The target was the phage gp6-like head-tail connector protein from Bacteroidales.

Target sequence: MELYVSVEALKAHLNVDYDNDDDYLESLSATAQASIEKYIQRPLSDCEKGGELNPMLIHAIKILAGGFYANREPVAYANAQPLPYTLDYLVRPFIKYT

Starting minibinder sequence: SLVERQVRALLEALERLIRRLRRLRRRARSPARRLFLKDMIDGAKEAYKWVKKLGEDDDFDDGDRRIVEDMIMQIEKRIQ

A model of the two together, with the target as the first chain:
């Protein structure tokens, strides 16, 4: 799965200096992408312009994955969680309504 | 042009929103509320950079405008 937010970018956001959690962070970044796609009811590729994802959604991925990381949530449990209310201001503008 | 005026108006609106969010954050005492306000400030700053870039690239359209206006509205609702 291609990541819009790399492990390196996520570590910079979280101020993480060591590599022990790299595989976990990779999984959380992927989980955050999937959770946002589910919420907006369309693939993130629909939110690209000029081959780049909207930076508001990049920020949303970082916040969501960062929250999972801060709480040390298992990836399977994080996959089952609804989008937090504190984050939906970034993602609601991108919802596909019929 | 109309597009240039729309970009300028949105950048000004985002600047005003960021200033308001910063004032609220300075007064907030709860760590959770302070973090929430920081995330909103950072989100608004990302929108600012995006609008500015699209304006400079002459790539800003009505869809882009509506996305940013909706985000501003969503933030304003949450800080009322």
């Amino acid at each position: 799965m291609e990541l819009y937010v790399s492990v390196e970018a996520l570590k910079a956001h979280l101020n993480v200096d060591y590599d022990n959690d790299d595989d976990y962070l990779e999984s959380l970044s992927a989980t955050a992408q999937a959770s946002i796609e589910k919420y907006i009811q369309r693939p993130l590729s629909d939110c690209e312009k000029g081959g780049e994802l909207n930076p508001m959604l990049i920020h949303a991925i970082k916040i969501l994955a960062g929250g999972f990381y801060a709480n040390r949530e298992p990836v399977a449990y994080a996959n089952a969680q609804p989008l937090p209310y504190t984050l939906d201001y970034l993602v609601r503008p991108f919802i596909k309504y019929t | 042009s109309l597009v240039e005026r729309q970009v300028r108006a949105l950048l000004e609106a985002l600047e005003r929103l960021i200033r308001r969010l910063r004032r609220l954050r300075r007064r907030a005492r709860s760590p959770a509320r302070r973090l929430f306000l920081k995330d909103m400030i950072d989100g608004a700053k990302e929108a600012y950079k995006w609008v500015k870039k699209l304006g400079e690239d002459d790539d800003f359209d009505d869809g882009d405008r509506r996305i940013v206006e909706d985000m501003i509205m969503q933030i304003e609702k949450r800080i009322q």

All structures and binding effects described here were predicted by computation, and none was measured experimentally.

## Trial 1: G43→S

In the binder's second helix, G43 formed a backbone hydrogen bond with target H59. The replacement G43→S was predicted to be tolerated, and the starting design remained the incumbent. Serine hydrogen-bonded to target Y89 and lay against Y89 and L90. However, binder residues 39 and 43 lost their bonds to H59, binder M40 lost its backbone bond to Y89, and binder E46 left target P55. The small hydroxyl side chain apparently traded one set of interactions for another of similar value.

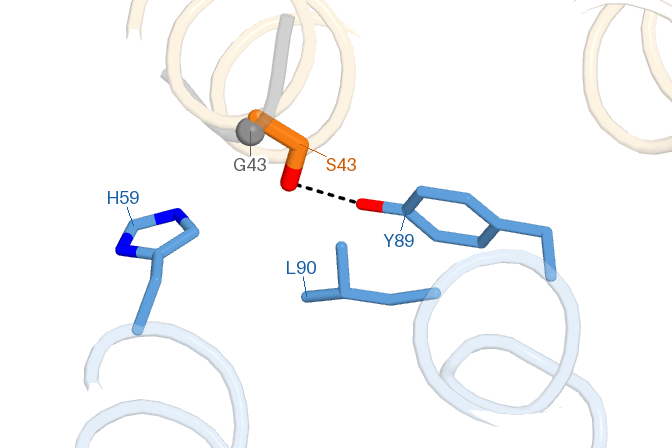
G43→S is shown with target H59, Y89 and L90, with the old side chain in gray, the new one in orange and target residues in blue. Dashes in these pictures mark polar contacts in a single prediction; some don't hold up in repeat predictions, and the text doesn't count them.

## Trial 2: D64→E

Binder D64, in the third helix, formed a salt bridge with K49 in a target loop. Lengthening it by D64→E was predicted to weaken binding greatly, and the replacement was discarded. Glutamate kept the salt bridge and also rested against K49, so the contacts did not account for the loss. The extra methylene may have been awkward to accommodate beside the loop.

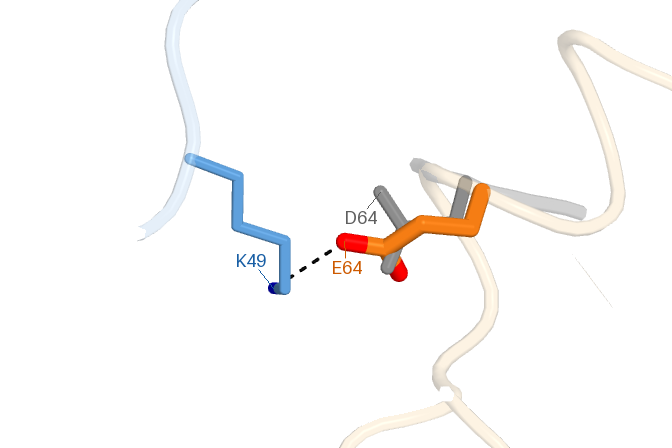
D64→E is shown with target K49.

## Trial 3: M71→N

The replacement M71→N altered a third-helix residue that lay against target M56 and Y89. It was predicted to be severely damaging, and methionine was retained. The complex could not be modelled with confidence, so no new contacts could be assigned. A short, polar amide was probably a poor substitute for a flexible, nonpolar chain that could fit between a methionine and an aromatic ring.

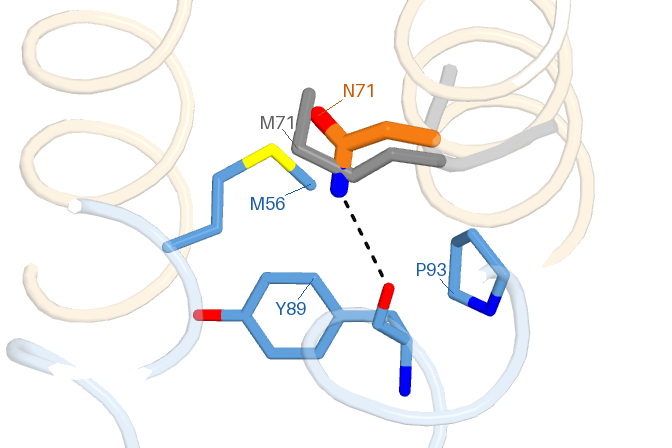
M71→N is shown with target M56, Y89 and P93.

## Trial 4: G43→L and D59→L

This trial combined G43→L, at the glycine bonded to target H59, with D59→L in a binder loop. Binder D59 had met target K49 through a salt bridge, a backbone hydrogen bond and close packing. Together the replacements were predicted to diminish binding sharply, and neither was kept.

Binder L43 touched H59 without the hydrogen bond, while L59 kept the backbone bond and packing with K49 but could not form a salt bridge. Binder D39 and D64 settled against H59 and K49, respectively. Binder D39 and M40 lost their backbone bonds to target Y89, and binder F36 left target T86. Leucine at 43 may have pushed the second helix off its seat, although the paired change could not establish this.

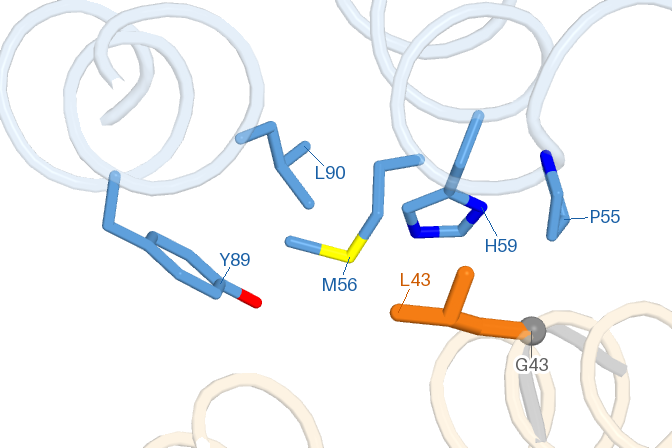
G43→L is shown with target P55, M56, H59, Y89 and L90, with the old binder superimposed on the new pose.

## Trial 5: R22→K and D70→E

Two charge-preserving replacements were made together: R22→K in the first helix, where arginine had no consistent target contact, and D70→E in the third, where aspartate lay against target P93. The pair was predicted to strengthen binding, and this design became the incumbent. Binder K22 likewise made no lasting contact, E70 still met P93, and binder E46 lost touch with target P55. Glutamate favors helices more than aspartate does and may have steadied the third helix, but the contacts offered no clear explanation and neither replacement could be credited alone.

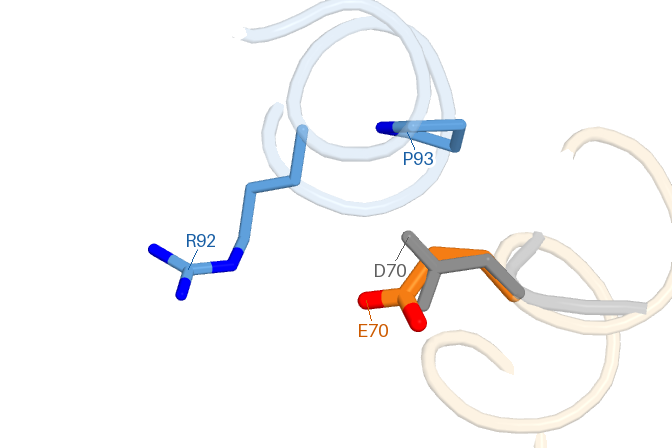
D70→E is shown with target R92 and P93.

## Trial 6: G43→D

With G43→D, a carboxylate was placed at the glycine that hydrogen-bonded to target H59. A large loss of binding was predicted, so glycine stayed. Aspartate pressed against target Y89 and L90 without the hydrogen bond that serine had made to Y89. The bonds from binder residues 39 and 43 to H59 disappeared, and binder I67 separated from target M56 and P93. This site seemed to have room for a small neutral group, whereas a larger, charged one was probably costly to bury.

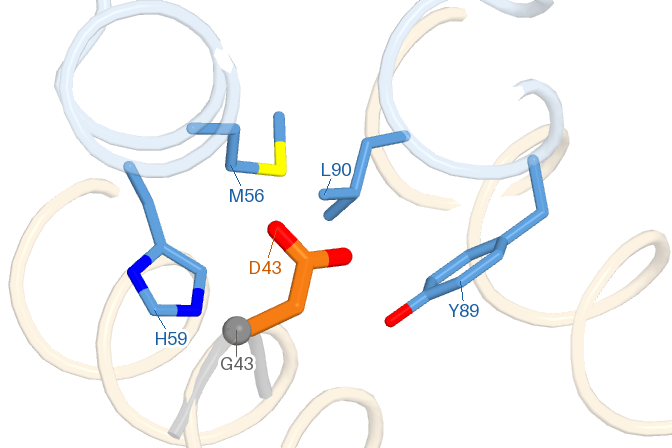
G43→D is shown with target M56, H59, Y89 and L90.

## Trial 7: R33→A

Binder R33, in the second helix, had no persistent contact with the target. The replacement R33→A was predicted to be advantageous and was carried into the new incumbent. Alanine did not engage the target either, so the contacts left the gain unexplained. Its high helix propensity, or the removal of a positive charge from an arginine-rich stretch, may have stabilized the binding helix indirectly.

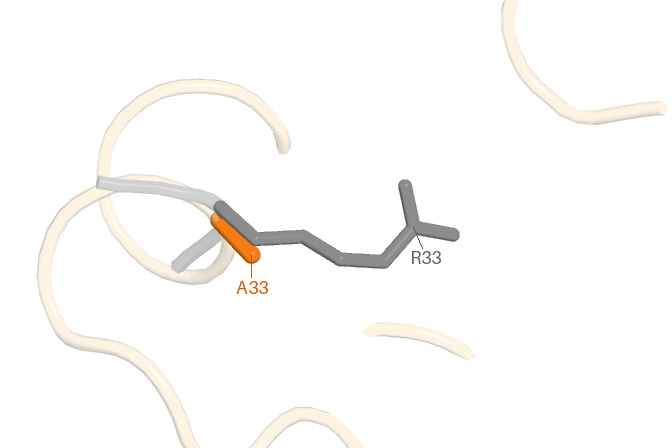
R33→A is shown, with no target residue near enough to be drawn.

## Trial 8: D59→Y

The replacement D59→Y put an aromatic ring at the binder loop position that was salt-bridged, backbone-bonded and packed against target K49. Predicted binding was essentially unchanged, and the incumbent stood. Tyrosine preserved the backbone bond and the packing, and binder D64 also came to rest against K49. The lost salt bridge appeared dispensable, perhaps because binder D61 and D64 still paired with the lysine. This pointed toward G43→L as the main problem in trial 4, though leucine at 59 was never tested alone.

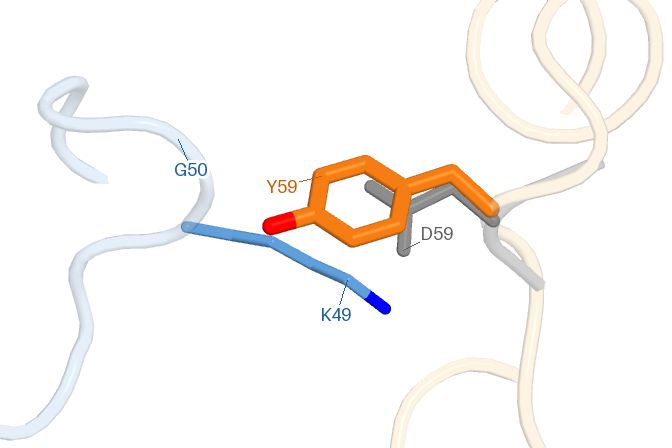
D59→Y is shown with target K49 and G50.

## Trial 9: D39→V

Binder D39, in the second helix, made backbone hydrogen bonds with target H59 and Y89 and touched target I63. The replacement D39→V was predicted to be highly damaging and was rejected. Valine kept the bond to Y89 and lay against that residue, but lost H59 and I63. New contacts of binder E46 with H59 and binder R78 with Y89 did not compensate. A nonpolar side chain branched close to the backbone probably suited neither the helix nor the polar surroundings of the histidine.

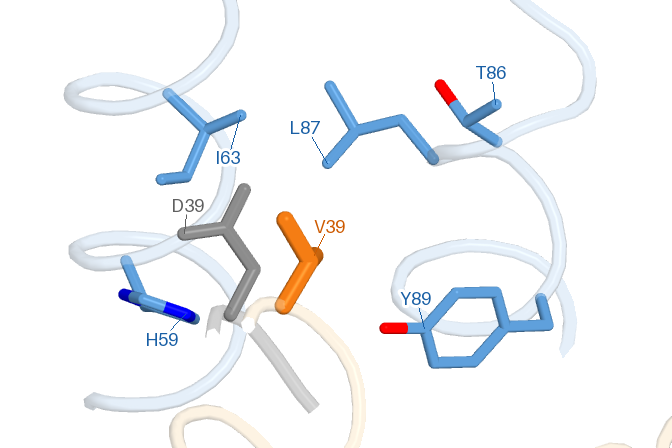
D39→V is shown with target H59, I63, T86, L87 and Y89.

## Trial 10: D39→Q

The same aspartate, which linked target H59, Y89 and I63, was next changed by D39→Q. This was predicted to be tolerated, though it did not displace the incumbent. Glutamine reproduced the backbone bonds to H59 and Y89 and the contact with I63. Negative charge therefore seemed unnecessary here, and a somewhat longer polar side chain could serve.

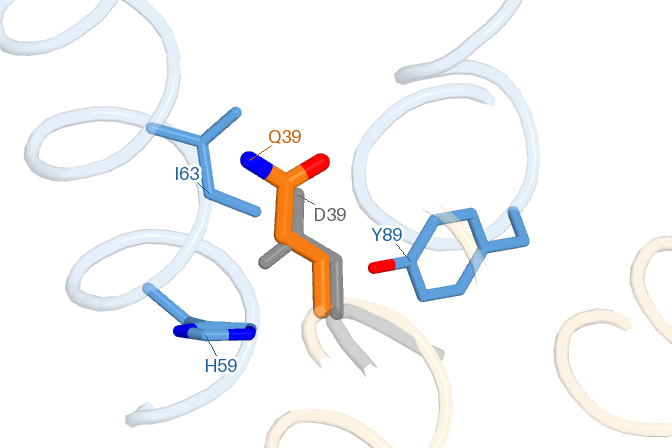
D39→Q is shown with target H59, I63 and Y89.

## Trial 11: D64→G

The replacement D64→G removed a third-helix side chain that was salt-bridged to target K49. Little effect on binding was predicted, and aspartate was retained. Glycine made no sustained contact with the target. Since deleting the bridge cost little while glutamate had kept it and fared badly, a compact residue seemed to matter more here than charge.

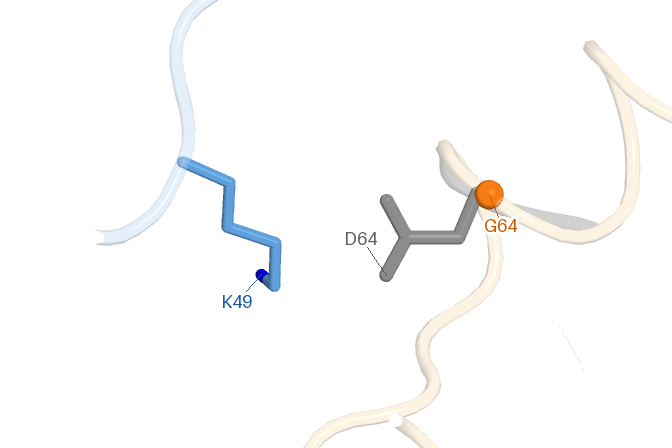
D64→G is shown with target K49.

## Trial 12: R78→M

Near the end of the third helix, binder R78 lay against target Y85 in the incumbent. In the starting design it had instead formed a salt bridge with target D88, close to the like charge of target R92. The replacement R78→M was predicted to boost binding and produced the next incumbent. Methionine packed against D88 and Y89. Its uncharged, flexible chain probably extended the nonpolar cover over Y89 provided by binder M40, M71 and I75, while avoiding any repulsion from R92.

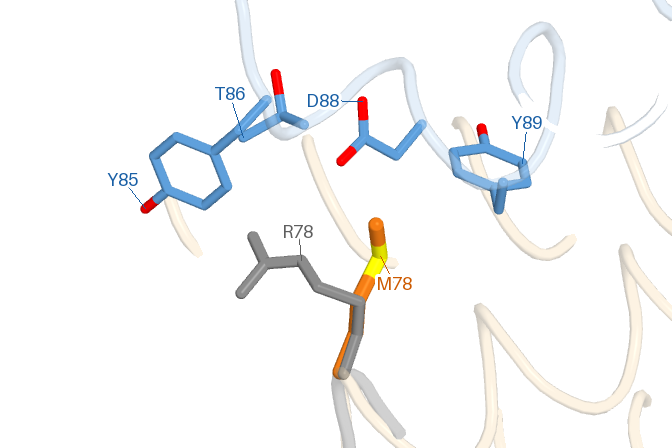
R78→M is shown with target Y85, T86, D88 and Y89.

## Trial 13: D42→M

Binder D42, in the second helix, only grazed target H59. The replacement D42→M was predicted to weaken binding substantially and was not adopted. Methionine brushed target H13 instead, and contacts shifted elsewhere. The backbone bond to target Y89 passed from binder D39 and M40 to A44, binder L17 reached Y89, M40 met target T86, and binder L54 left target K49. The long, nonpolar side chain may have favored a displaced, less suitable seating of the helix.

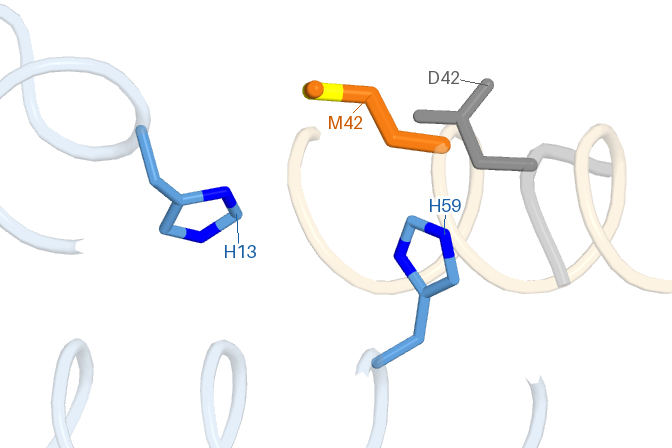
D42→M is shown with target H13 and H59.

## Trial 14: E70→I

With E70→I, the third-helix glutamate resting on target P93 was exchanged for a branched hydrocarbon. The change was predicted to be neutral for binding, and glutamate stayed. Isoleucine maintained the contact with P93, suggesting that the proline ring could be covered by either residue's carbon atoms and that charge was not essential.

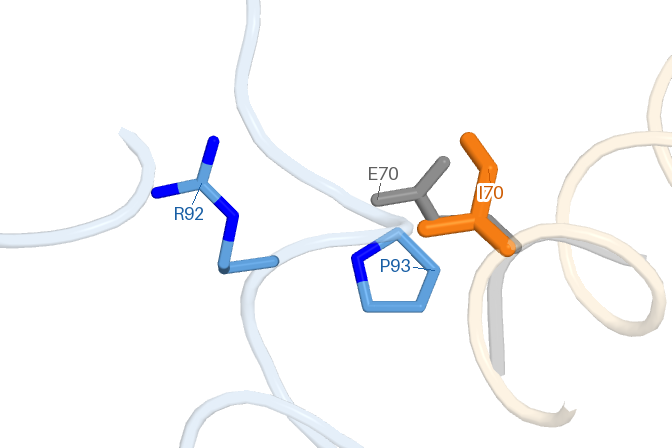
E70→I is shown with target R92 and P93.

## Trial 15: D39→N

The replacement D39→N substituted an amide of similar size for the carboxylate beside target H59, I63 and Y89. Binding was predicted to remain much the same, leaving the incumbent in place. Asparagine held the same backbone bonds and the contact with I63. Together with the glutamine and valine results, this suggested a need for polarity without branching next to the backbone.

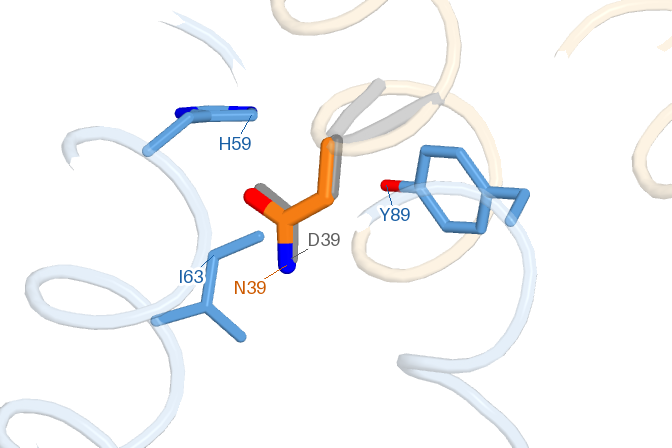
D39→N is shown with target H59, I63 and Y89.

## Trial 16: D42→N

Binder D42, in marginal contact with target H59, underwent the replacement D42→N. It was predicted to be tolerated without offering a gain, and was not carried forward. Asparagine skimmed H59 as aspartate had. The contrast with methionine implied that this peripheral position suited a short polar residue, charged or not.

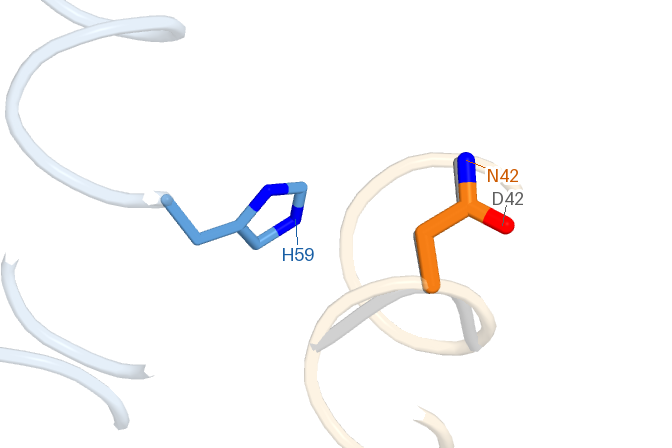
D42→N is shown with target H59.

## Trial 17: M71→I

The replacement M71→I kept nonpolar character at the third-helix position that touched target M56 and Y89. It was predicted to diminish binding, and the incumbent was retained. Isoleucine reached M56 but not Y89. Binder M40 also lost its backbone bond to Y89, binder L54 left target K49, and binder I67 left M56. Given the asparagine result as well, this site probably required methionine's reach and flexibility in addition to its hydrophobicity.

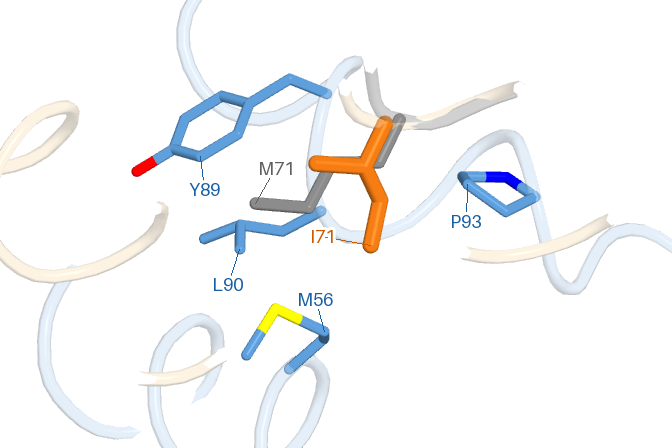
M71→I is shown with target M56, Y89, L90 and P93.

## Final design and target preferences

The best design was the incumbent from trial 12, carrying R22→K, R33→A, D70→E and R78→M. Its interface was modelled with confidence, and it was predicted to bind far more strongly than the starting design.

Final sequence: SLVERQVRALLEALERLIRRLKRLRRRARSPAARLFLKDMIDGAKEAYKWVKKLGEDDDFDDGDRRIVEEMIMQIEKMIQ

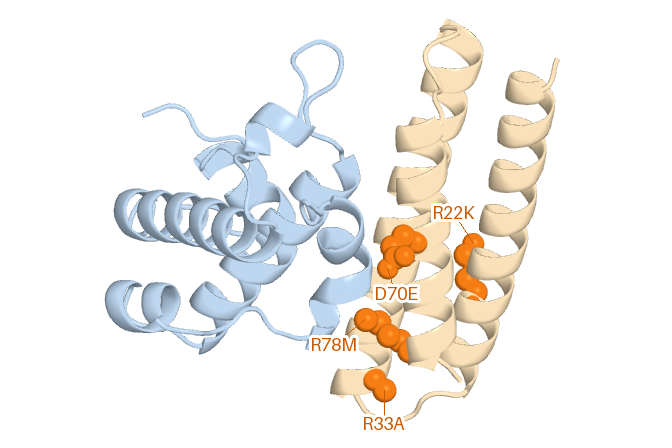
The whole final complex is shown with the target in pale blue, the binder in pale orange and the side chains that differ from the start as orange spheres.

The predictions favored nonpolar cover over target M56 and Y89. Methionine was preferred to asparagine or isoleucine at binder position 71, and to arginine at 78. Binder F36, M40, A47, W50, I67, Q74 and I75 supplied further packing but were not varied. Against target P93, position 70 accepted glutamate or isoleucine.

Near target H59 and Y89, the predictions favored glycine or serine at binder position 43, aspartate, asparagine or glutamine at 39, and aspartate or asparagine at 42. Aspartate and probably leucine at 43, valine at 39 and methionine at 42 were to be avoided. Away from the interface, alanine was favored over arginine at 33.

Target K49 was held by binder L54 and the acidic residues D59, D61 and D64. The salt bridge from either 59 or 64 could be given up at little predicted cost, provided that position 64 stayed compact, as aspartate or glycine rather than glutamate.